# Designing a small binder against a radical SAM protein

The target is a radical SAM protein, or possibly one domain of it. This enzyme family uses an iron-sulfur cluster and S-adenosylmethionine to start radical chemistry.

Target sequence: MKKARDDGRILRICWETNGLMNPKLLEIAVKLSLESGGIFKFDIKAWTPSIYEALTGVSNKMLFENFKLACKYIDERPEVPLVMASTLLVPGYVDVYEVRMIARFIASIDPEIPYSLLAFHPDYMLTDLPPTSRLHALECLNAARKEGLKNVNIGNVWLLGNYY

The starting binder is a minibinder of 81 residues.

Starting design: HIRLELEANVSDKEELKEMEEVLSEFFKQFVELANREDVTDEEEEEMKKEAKEMFKFSKEIVKESSGSDNVKKFIIEFEDN

Folding the sequences together gives this model.
């Protein structure tokens, strides 16, 4: 397989998805990212089924099955990460336990998978909730790293000046 | 919510627009099928064929625009359903 950008030509197909698409179509989408040099990113809102349902209204079982399915293709392109994950740190719903369990799951598949922890912004659908505290985000970061993940960060535009 | 980010090296604005239209139409149809629980093997195979044709077409546009100073991003968003 020829590497993307060998001759200065760029066509990349990157996905951001909640991971609930039909598994047959998921495989097609992953392969498009794989072949184009792009990235396939999962928004994993919660580990605990009841918390996921409270946030989204649906089950998260298909999400984890689809995540594993996508990860079957990682070794076909080890040079640039194919699969990435992120979790929005919703206060009161997504705490250290949720992040730890998600991180453990991801690490059990491949500890090199990048995992981003996103600070909650109250100007979204849940405007009556406080923003994510800095200390809570750091606790979640440490928990995810202790599970063996090698590429964990706090990713959001409001922390650009505080990159560590 | 499904967000697609496509990055292409295309110098000609008309070719860029043509590629955007092809990609948008393909991915709209793709997402509609991906949101269904009952997808047949025949529908899957047809979508694989269409994806390959779309990708080949898009790569030909990028190749023909070699030497472009412009790397453009296309962002296509769909609601979760």
């Amino acid at each position: 397989m020829k590497k993307a950008r060998d001759d200065g030509r760029i066509l990349r197909i990157c996905w951001e998805t909640n991971g609930l698409m039909n598994p047959k179509l998921l495989e097609i989408a992953v392969k498009l990212s794989l072949e184009s040099g792009g990235i396939f990113k999962f928004d994993i809102k919660a580990w605990t089924p009841s918390i996921y349902e409270a946030l989204t209204g649906v089950s998260n079982k298909m999400l984890f099955e689809n995540f594993k399915l996508a990860c079957k293709y990682i070794d076909e392109r080890p040079e640039v990460p194919l699969v990435m994950a992120s979790t929005l740190l919703v206060p009161g719903y997504v705490d250290v336990y949720e992040v730890r369990m998600i991180a453990r799951f991801i690490a059990s598949i491949d500890p090199e998978i990048p995992y981003s922890l996103l600070a909650f912004h109250p100007d979204y659908m849940l405007t009556d909730l406080p923003p994510t505290s800095r200390l809570h985000a750091l606790e979640c970061l440490n928990a995810a790293r202790k599970e063996g993940l090698k590429n964990v960060n706090i990713g959001n535009v409001w922390l650009l000046g505080n990159y560590y | 919510h499904i967000r697609l980010e496509l990055e292409a090296n295309v110098s000609d604005k008309e070719e860029l627009k043509e590629m955007e239209e092809v990609l948008s139409e393909f991915f709209k149809q793709f997402v509609e099928l991906a949101n269904r629980e009952d997808v047949t093997d025949e529908e899957e195979e047809e979508m694989k064929k269409e994806a390959k044709e779309m990708f080949k077409f898009s790569k030909e546009i990028v190749k023909e625009s070699s030497g472009s100073d412009n790397v453009k991003k296309f962002i296509i968003e769909f609601e979760d359903n």

Every structure and binding outcome here was computed; nothing was measured in a laboratory.

In the starting model, the binder's first strand (I2 to N9) lay antiparallel to the target strand running from L11 to T17, joined to it by backbone hydrogen bonds. Binder I2 and L4 packed on target W15, L6 on target I13. R3 and E7 formed salt bridges with target E16 and R12. Two binder helices covered the neighboring target helix: F30, L33 and M47 reached target L25, while A51 and M54 packed on target L32. Between the helices, V39 sat against target N22, K24 and L25. At the edges, D41 paired with target K24 and D80 hydrogen-bonded to target N18.

Each design below changed the best one so far, called the baseline.

## 1. N9S

Affinity of the binder for the target following N9S, with the baseline as reference, was predicted to be maintained. N9 ended the binder's first strand, with a backbone-to-backbone hydrogen bond to target I10. S9 lost that bond and only grazed target R9 and I10. One bond at the strand's end may matter little when the rest of the pairing holds. The baseline stayed as it was.

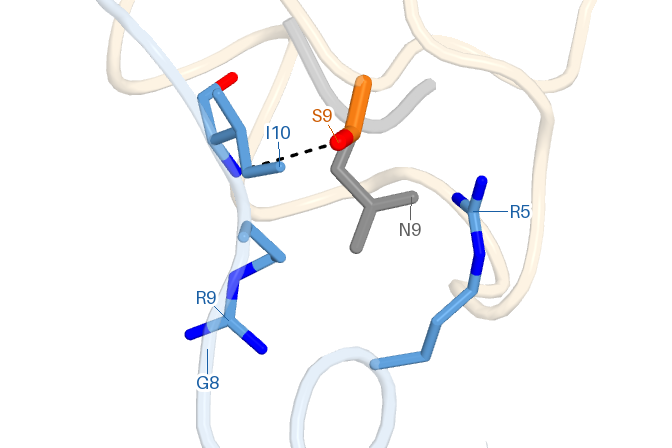
Close-up of N9S near target G8, R9 and I10, with the old side chain gray, the new one orange and the target's residues blue. Each close-up shows one of several predicted models, with close polar atoms joined by dashes; only those that persist from model to model count as bonds in the text.

## 2. R3E, E7D and A51M

The combination of R3E, E7D and A51M was evaluated for its effect on binding to the target, and the predicted call was unfavorable. R3 had formed a salt bridge with target E16; E3 put a second negative charge there, probably a source of repulsion. D7 kept the salt bridge to target R12 but lost the backbone bond, and M51 still packed on target L32. The three effects can't be separated, and the baseline was kept.

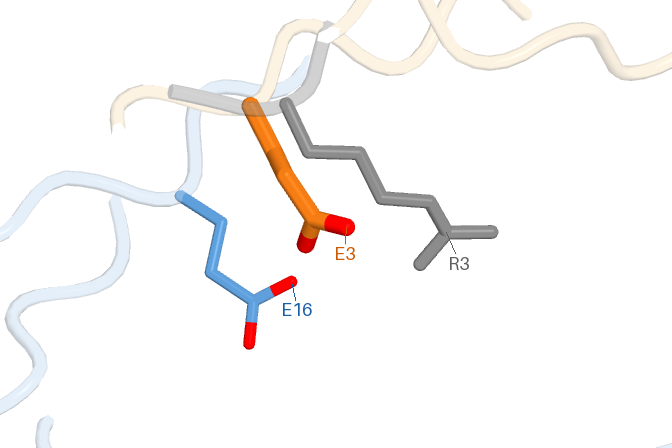
Close-up of R3E beside target E16.

## 3. L6I

The binder with L6I was predicted to bind the target more avidly than the baseline. L6, mid-strand, had packed on target I13; I6 made only light contact with target L11 and R12. Elsewhere, H1 gained a backbone bond with target N18, and K59 packed on target L11. The direct contacts don't explain the gain, though isoleucine's branched side chain generally suits a strand. L6I was carried forward as the new baseline.

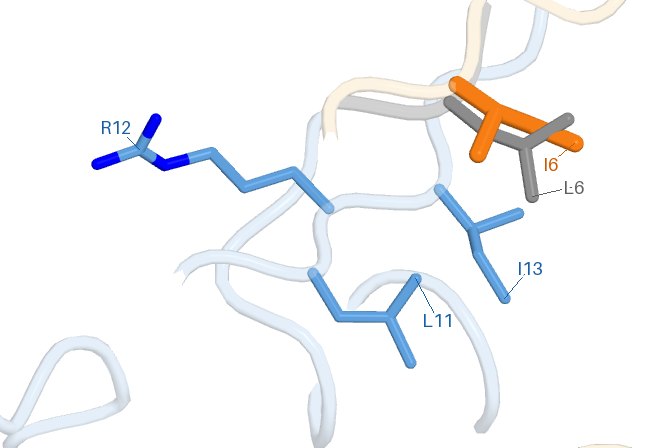
Close-up of L6I near target L11, R12 and I13.

## 4. L33F, A51L and K59W

Affinity of the binder for the target following L33F, A51L and K59W, with the baseline as reference, was predicted to decrease sharply. All three helix positions kept their packing: F33 on target L25, L51 on target L32, W59 on target L11 and now R9. Yet H1 lost its bond with target N18, and V39 its packing on target K24. The added bulk may have disturbed the fit, but no single substitution can be blamed. The baseline didn't change.

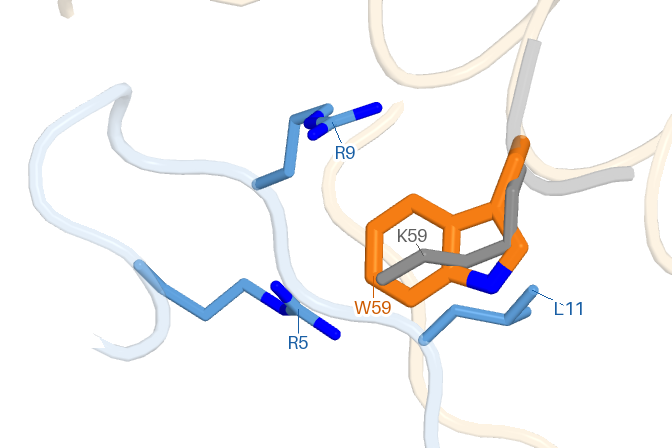
Close-up of K59W near target R9 and L11.

## 5. L4V, E5Q and K59T

The set L4V, E5Q and K59T was evaluated for its effect on binding to the target, and the predicted call was neutral. V4 still packed on target W15, and Q5 kept E5's backbone bond with target C14. K59 had packed on target L11 with its positive charge close to target R9; T59 only skimmed that area. Valine, though smaller, is still greasy, which probably let it stand in for leucine. The baseline remained in place.

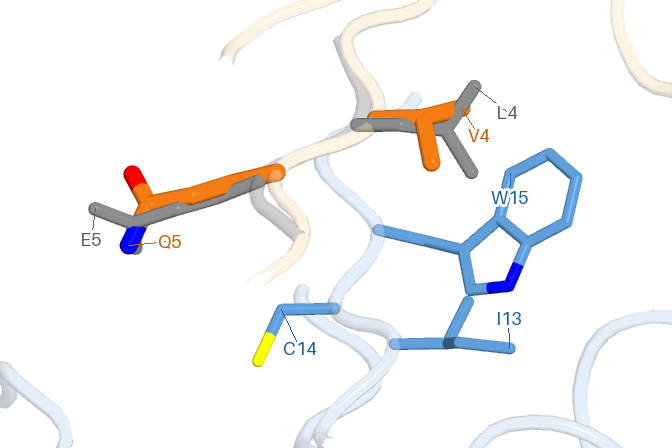
Close-up of L4V and E5Q near target I13, C14 and W15.

## 6. F55L

The binder with F55L was predicted to bind the target as avidly as the baseline. F55, on the second helix, had packed on target L11, I13 and S36. L55 touched target L11, I13, L32 and E35 only lightly, and nearby K59 and K63 lost their packing on target L11 and R9. Leucine keeps the site hydrophobic, which may be why the thinner contact cost nothing visible. The baseline stood.

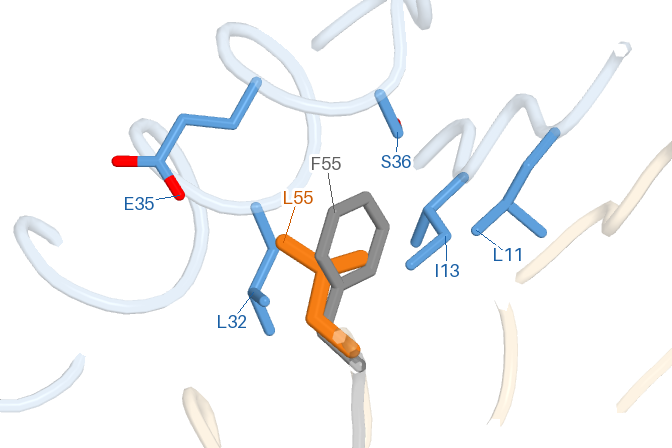
Close-up of F55L near target L11, I13, L32, E35 and S36.

## 7. L4Q

Affinity of the binder for the target following L4Q, with the baseline as reference, was predicted to decrease sharply. L4 had packed on target W15. With Q4, the modelling no longer settled on a reliable placement, so there are no new contacts to read. Since V4 was tolerated in company, the likely problem is a polar side chain against a large aromatic one. The baseline was retained.

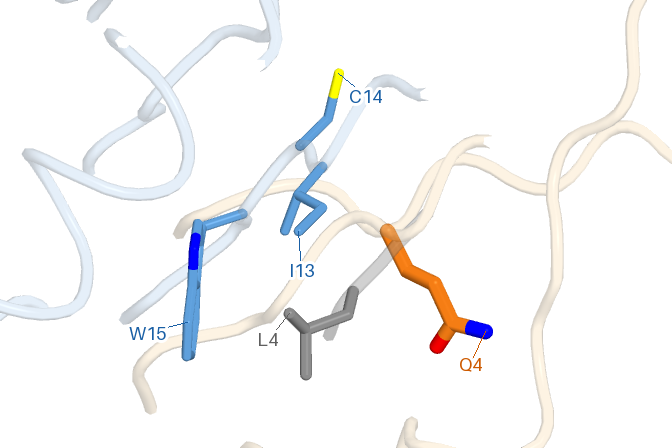
Close-up of L4Q near target I13, C14 and W15, with the variant laid onto the earlier design's pose.

## 8. N9A

N9A was evaluated for its effect on binding to the target, and the predicted call was neutral. In this baseline, N9's side chain hydrogen-bonded to the backbone of target G8 and packed on target I10. A9 gave up both but kept the backbone pairing with I10. As with S9, the asparagine side chain seems dispensable. The baseline was left alone.

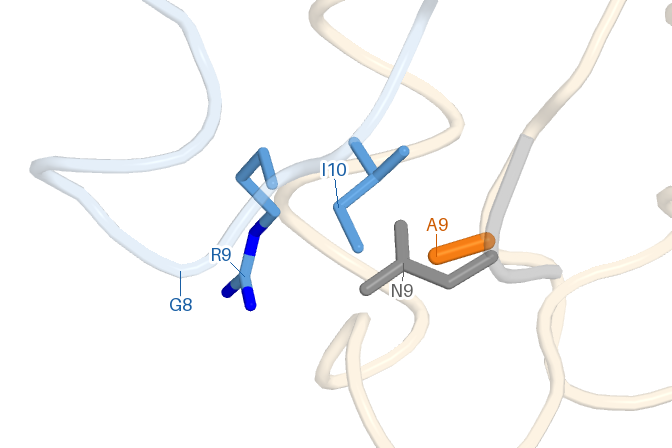
Close-up of N9A near target G8, R9 and I10.

## 9. V39Q

The binder with V39Q was predicted to bind the target far less avidly than the baseline. V39, in the loop between the helices, had packed on target N22, K24 and L25, with a backbone bond to K24. Q39 gained a hydrogen bond to N22 and kept its packing on L25, but lost the rest. Binder A34 also lost its backbone bond with N22, and H1 its bond with N18. A polar side chain probably fits this partly greasy spot poorly. The baseline held.

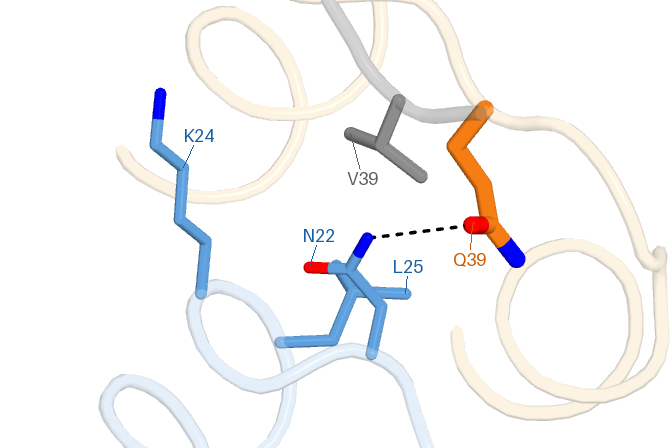
Close-up of V39Q near target N22, K24 and L25.

## 10. A8I, E44W and K59V

Affinity of the binder for the target following A8I, E44W and K59V, with the baseline as reference, was predicted to decrease sharply. A8 had brushed target I10 and L11, E44 had packed on target K24, and K59 on target L11. The variant's placement was too uncertain to show what replaced those contacts. All three changes added hydrophobic surface, a possible cause, but the culprit can't be identified. The baseline was unchanged.

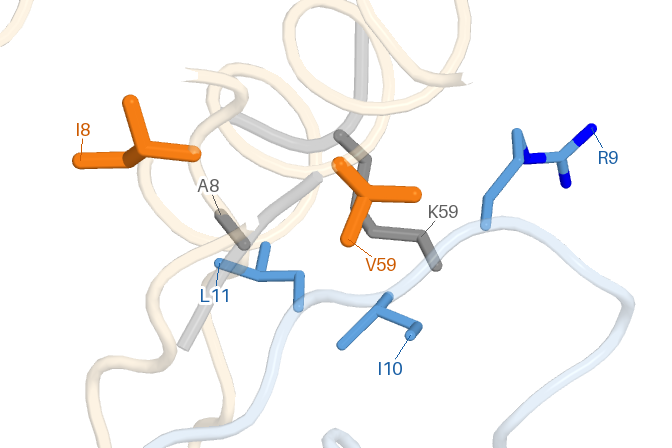
Close-up of A8I and K59V near target R9, I10 and L11, with the variant laid onto the earlier design's pose.

## 11. L4D, E7W and K63W

The trio L4D, E7W and K63W was evaluated for its effect on binding to the target, and the predicted call was strongly unfavorable. L4 had packed on target W15, E7 had paired with target R12 through backbone and charge, and K63 had packed on target R9. No dependable pose emerged. A charged D4 facing W15 would fit the pattern of Q4, though the other two changes may share the blame. The baseline persisted.

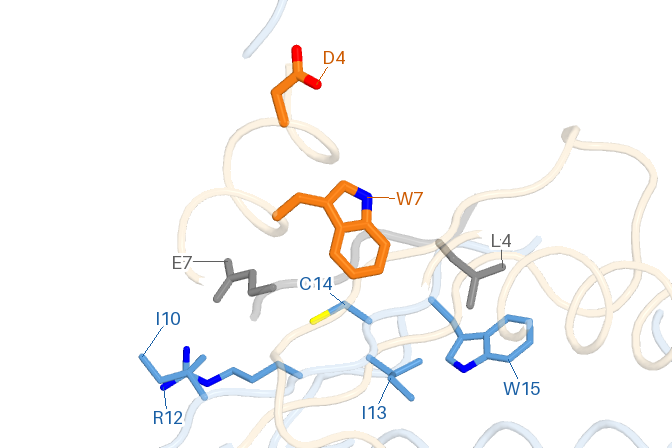
Close-up of L4D and E7W near target I10, R12, I13, C14 and W15, with the variant laid onto the earlier design's pose.

## 12. R3N, N9R and F55Y

The binder with R3N, N9R and F55Y was predicted to bind the target less avidly than the baseline. N3 kept a hydrogen bond to target E16 but not the salt bridge, a plausible cost. R9 kept its backbone bond and packing with target I10, while losing N9's side-chain bond to target G8. Y55 packed well and added a bond to the backbone of target E35. The combination hides each share, and the baseline stayed.

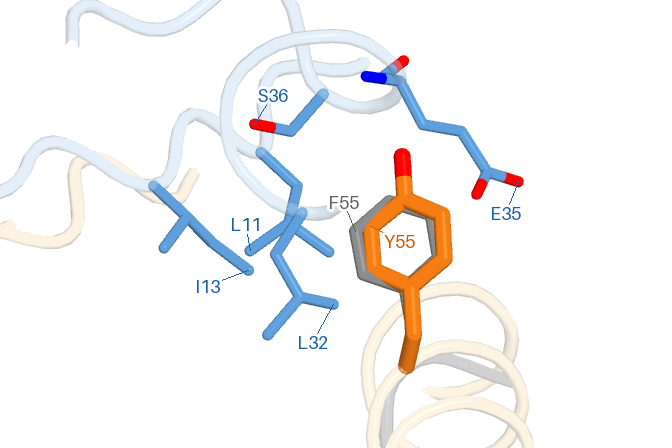
Close-up of F55Y near target L11, I13, L32, E35 and S36.

## 13. V62S

Affinity of the binder for the target following V62S, with the baseline as reference, was predicted to be maintained. V62, late in the second helix, had packed on target R9. S62 instead formed hydrogen bonds with target R9 and I10, and binder K59 gained a salt bridge with target D7. These polar contacts may have offset the lost packing. The baseline was not replaced.

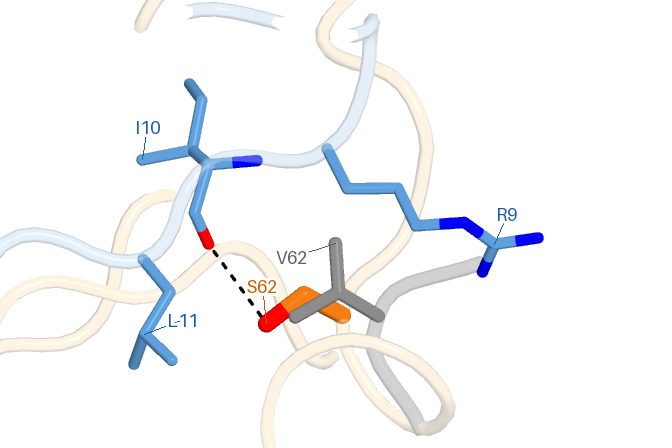
Close-up of V62S near target R9, I10 and L11.

## 14. D80V

D80V was evaluated for its effect on binding to the target, and the predicted call was unfavorable. D80, near the binder's tail end, had hydrogen-bonded to target N18. V80 merely skimmed that residue, although binder V62 gained packing on target I10. Valine's side chain can't hydrogen-bond, so the lost link to N18 is a reasonable explanation. The baseline kept D80.

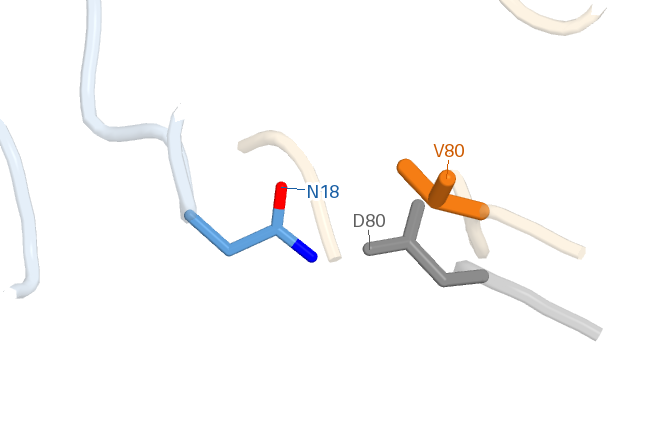
Close-up of D80V beside target N18.

## 15. E5R, L23A and S66A

The binder with E5R, L23A and S66A was predicted to bind the target more avidly than the baseline. R5 kept the backbone bond with target C14. Position 23 had no steady target contact before or after, and A66 only grazed target G8 and R9. H1 gained backbone bonds to target T17 and N18, and I2 packed on target M21, while F27 lost its packing on target I13 and L32. These contacts don't clearly explain the gain or show which substitution drove it. All three joined L6I in the new baseline.

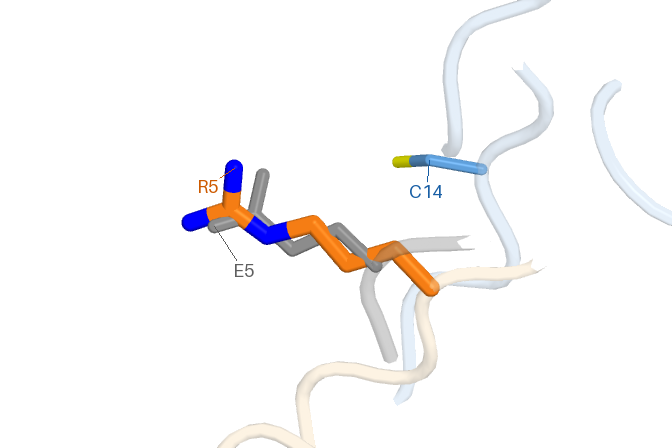
Close-up of E5R beside target C14.

## 16. D41T

Affinity of the binder for the target following D41T, with the baseline as reference, was predicted to be maintained. D41, at the start of the second helix, had formed a salt bridge with target K24; T41 only brushed it. That charge pair probably contributes little, perhaps because it sits at the edge. The baseline went on with D41.

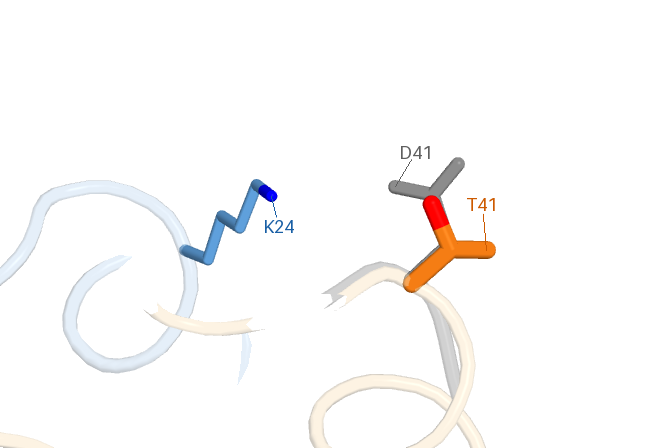
Close-up of D41T beside target K24.

## 17. A8N, F27I and D41N

The group A8N, F27I and D41N was evaluated for its effect on binding to the target, and the predicted call was strongly unfavorable. I27 still packed on target W15, and N41 hydrogen-bonded to target K24, but N8 had no steady contact. The whole pose moved: H1 lost its bonds to target T17 and N18, while binder F74 paired with target I10 and R12. T41 had been tolerated, so the other two changes are likelier suspects. The baseline was not altered.

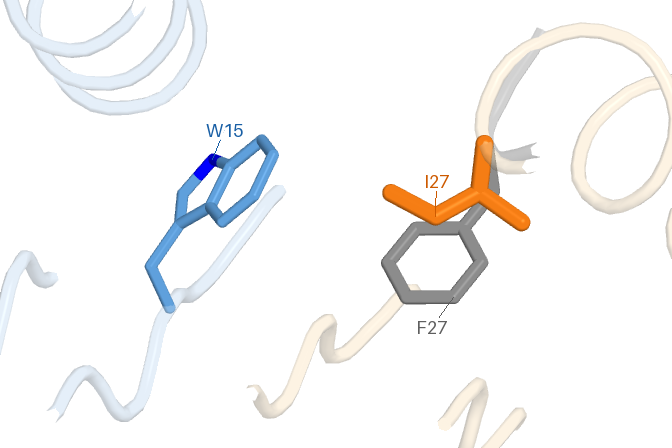
Close-up of F27I beside target W15.

## 18. E7R, A8G and M47L

The binder with E7R, A8G and M47L was predicted to bind the target far less avidly than the baseline. L47 kept M47's packing on target L25 and I28. E7, however, had paired with target R12 through backbone and charge, and R7 had no steady contact. Two like charges facing each other probably hurt, though A8G may have contributed. The baseline was kept.

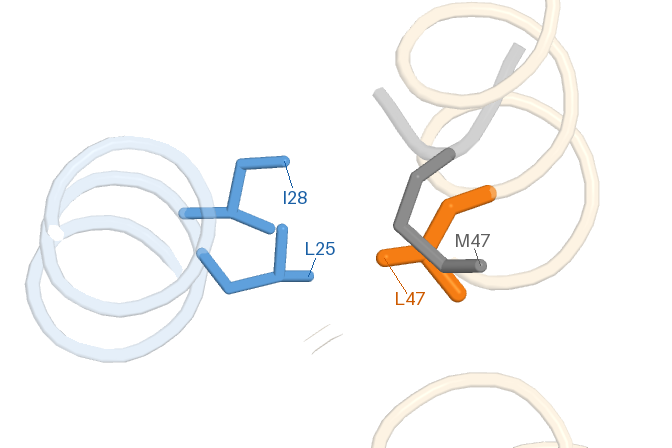
Close-up of M47L near target L25 and I28.

## The final sequence

The best design combined L6I, E5R, L23A and S66A, and was predicted to bind far better than the starting one.

Final design: HIRLRIEANVSDKEELKEMEEVASEFFKQFVELANREDVTDEEEEEMKKEAKEMFKFSKEIVKESAGSDNVKKFIIEFEDN

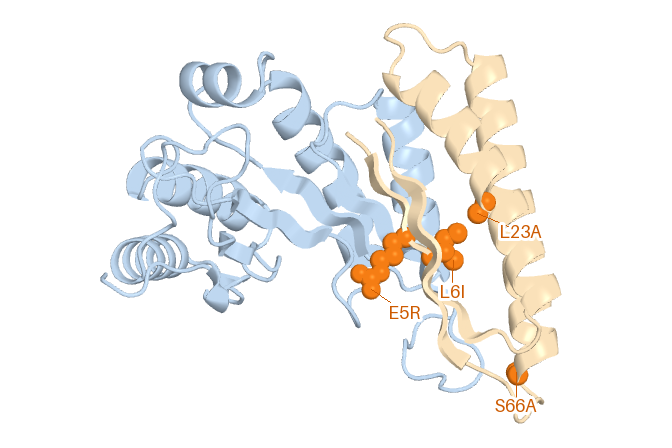
The whole final complex, with the target pale blue, the binder pale orange and the side chains that differ from the start shown as orange spheres.

## What this target wants from a binder

The predictions favor a binder strand paired with target residues I10 to E16, backed by two helices. Position 4 needs a hydrophobic side chain against target W15: leucine served, valine was tolerated in a group, and glutamine alone failed badly. Position 6 favored isoleucine. V39 is the other sensitive point, where a polar replacement was costly.

Charge should complement the target. A positive residue at position 3 suits target E16, and a negative one at position 7 suits target R12, though every test of these positions came in a group. D80 looked worth keeping when tested alone, although its bond to target N18 is not among the final model's contacts.

Other positions are more forgiving. N9 accepted serine or alanine, F55 accepted leucine, V62 accepted serine and D41 accepted threonine. Position 5 tolerated glutamine, and arginine there was part of an improved group.

The things to avoid are polar side chains against W15 or at position 39, and charges that match their target neighbor. Changes at A8 and several bulky substitutions at once also deserve caution, since they appeared only in groups that did poorly and their own effects remain unresolved.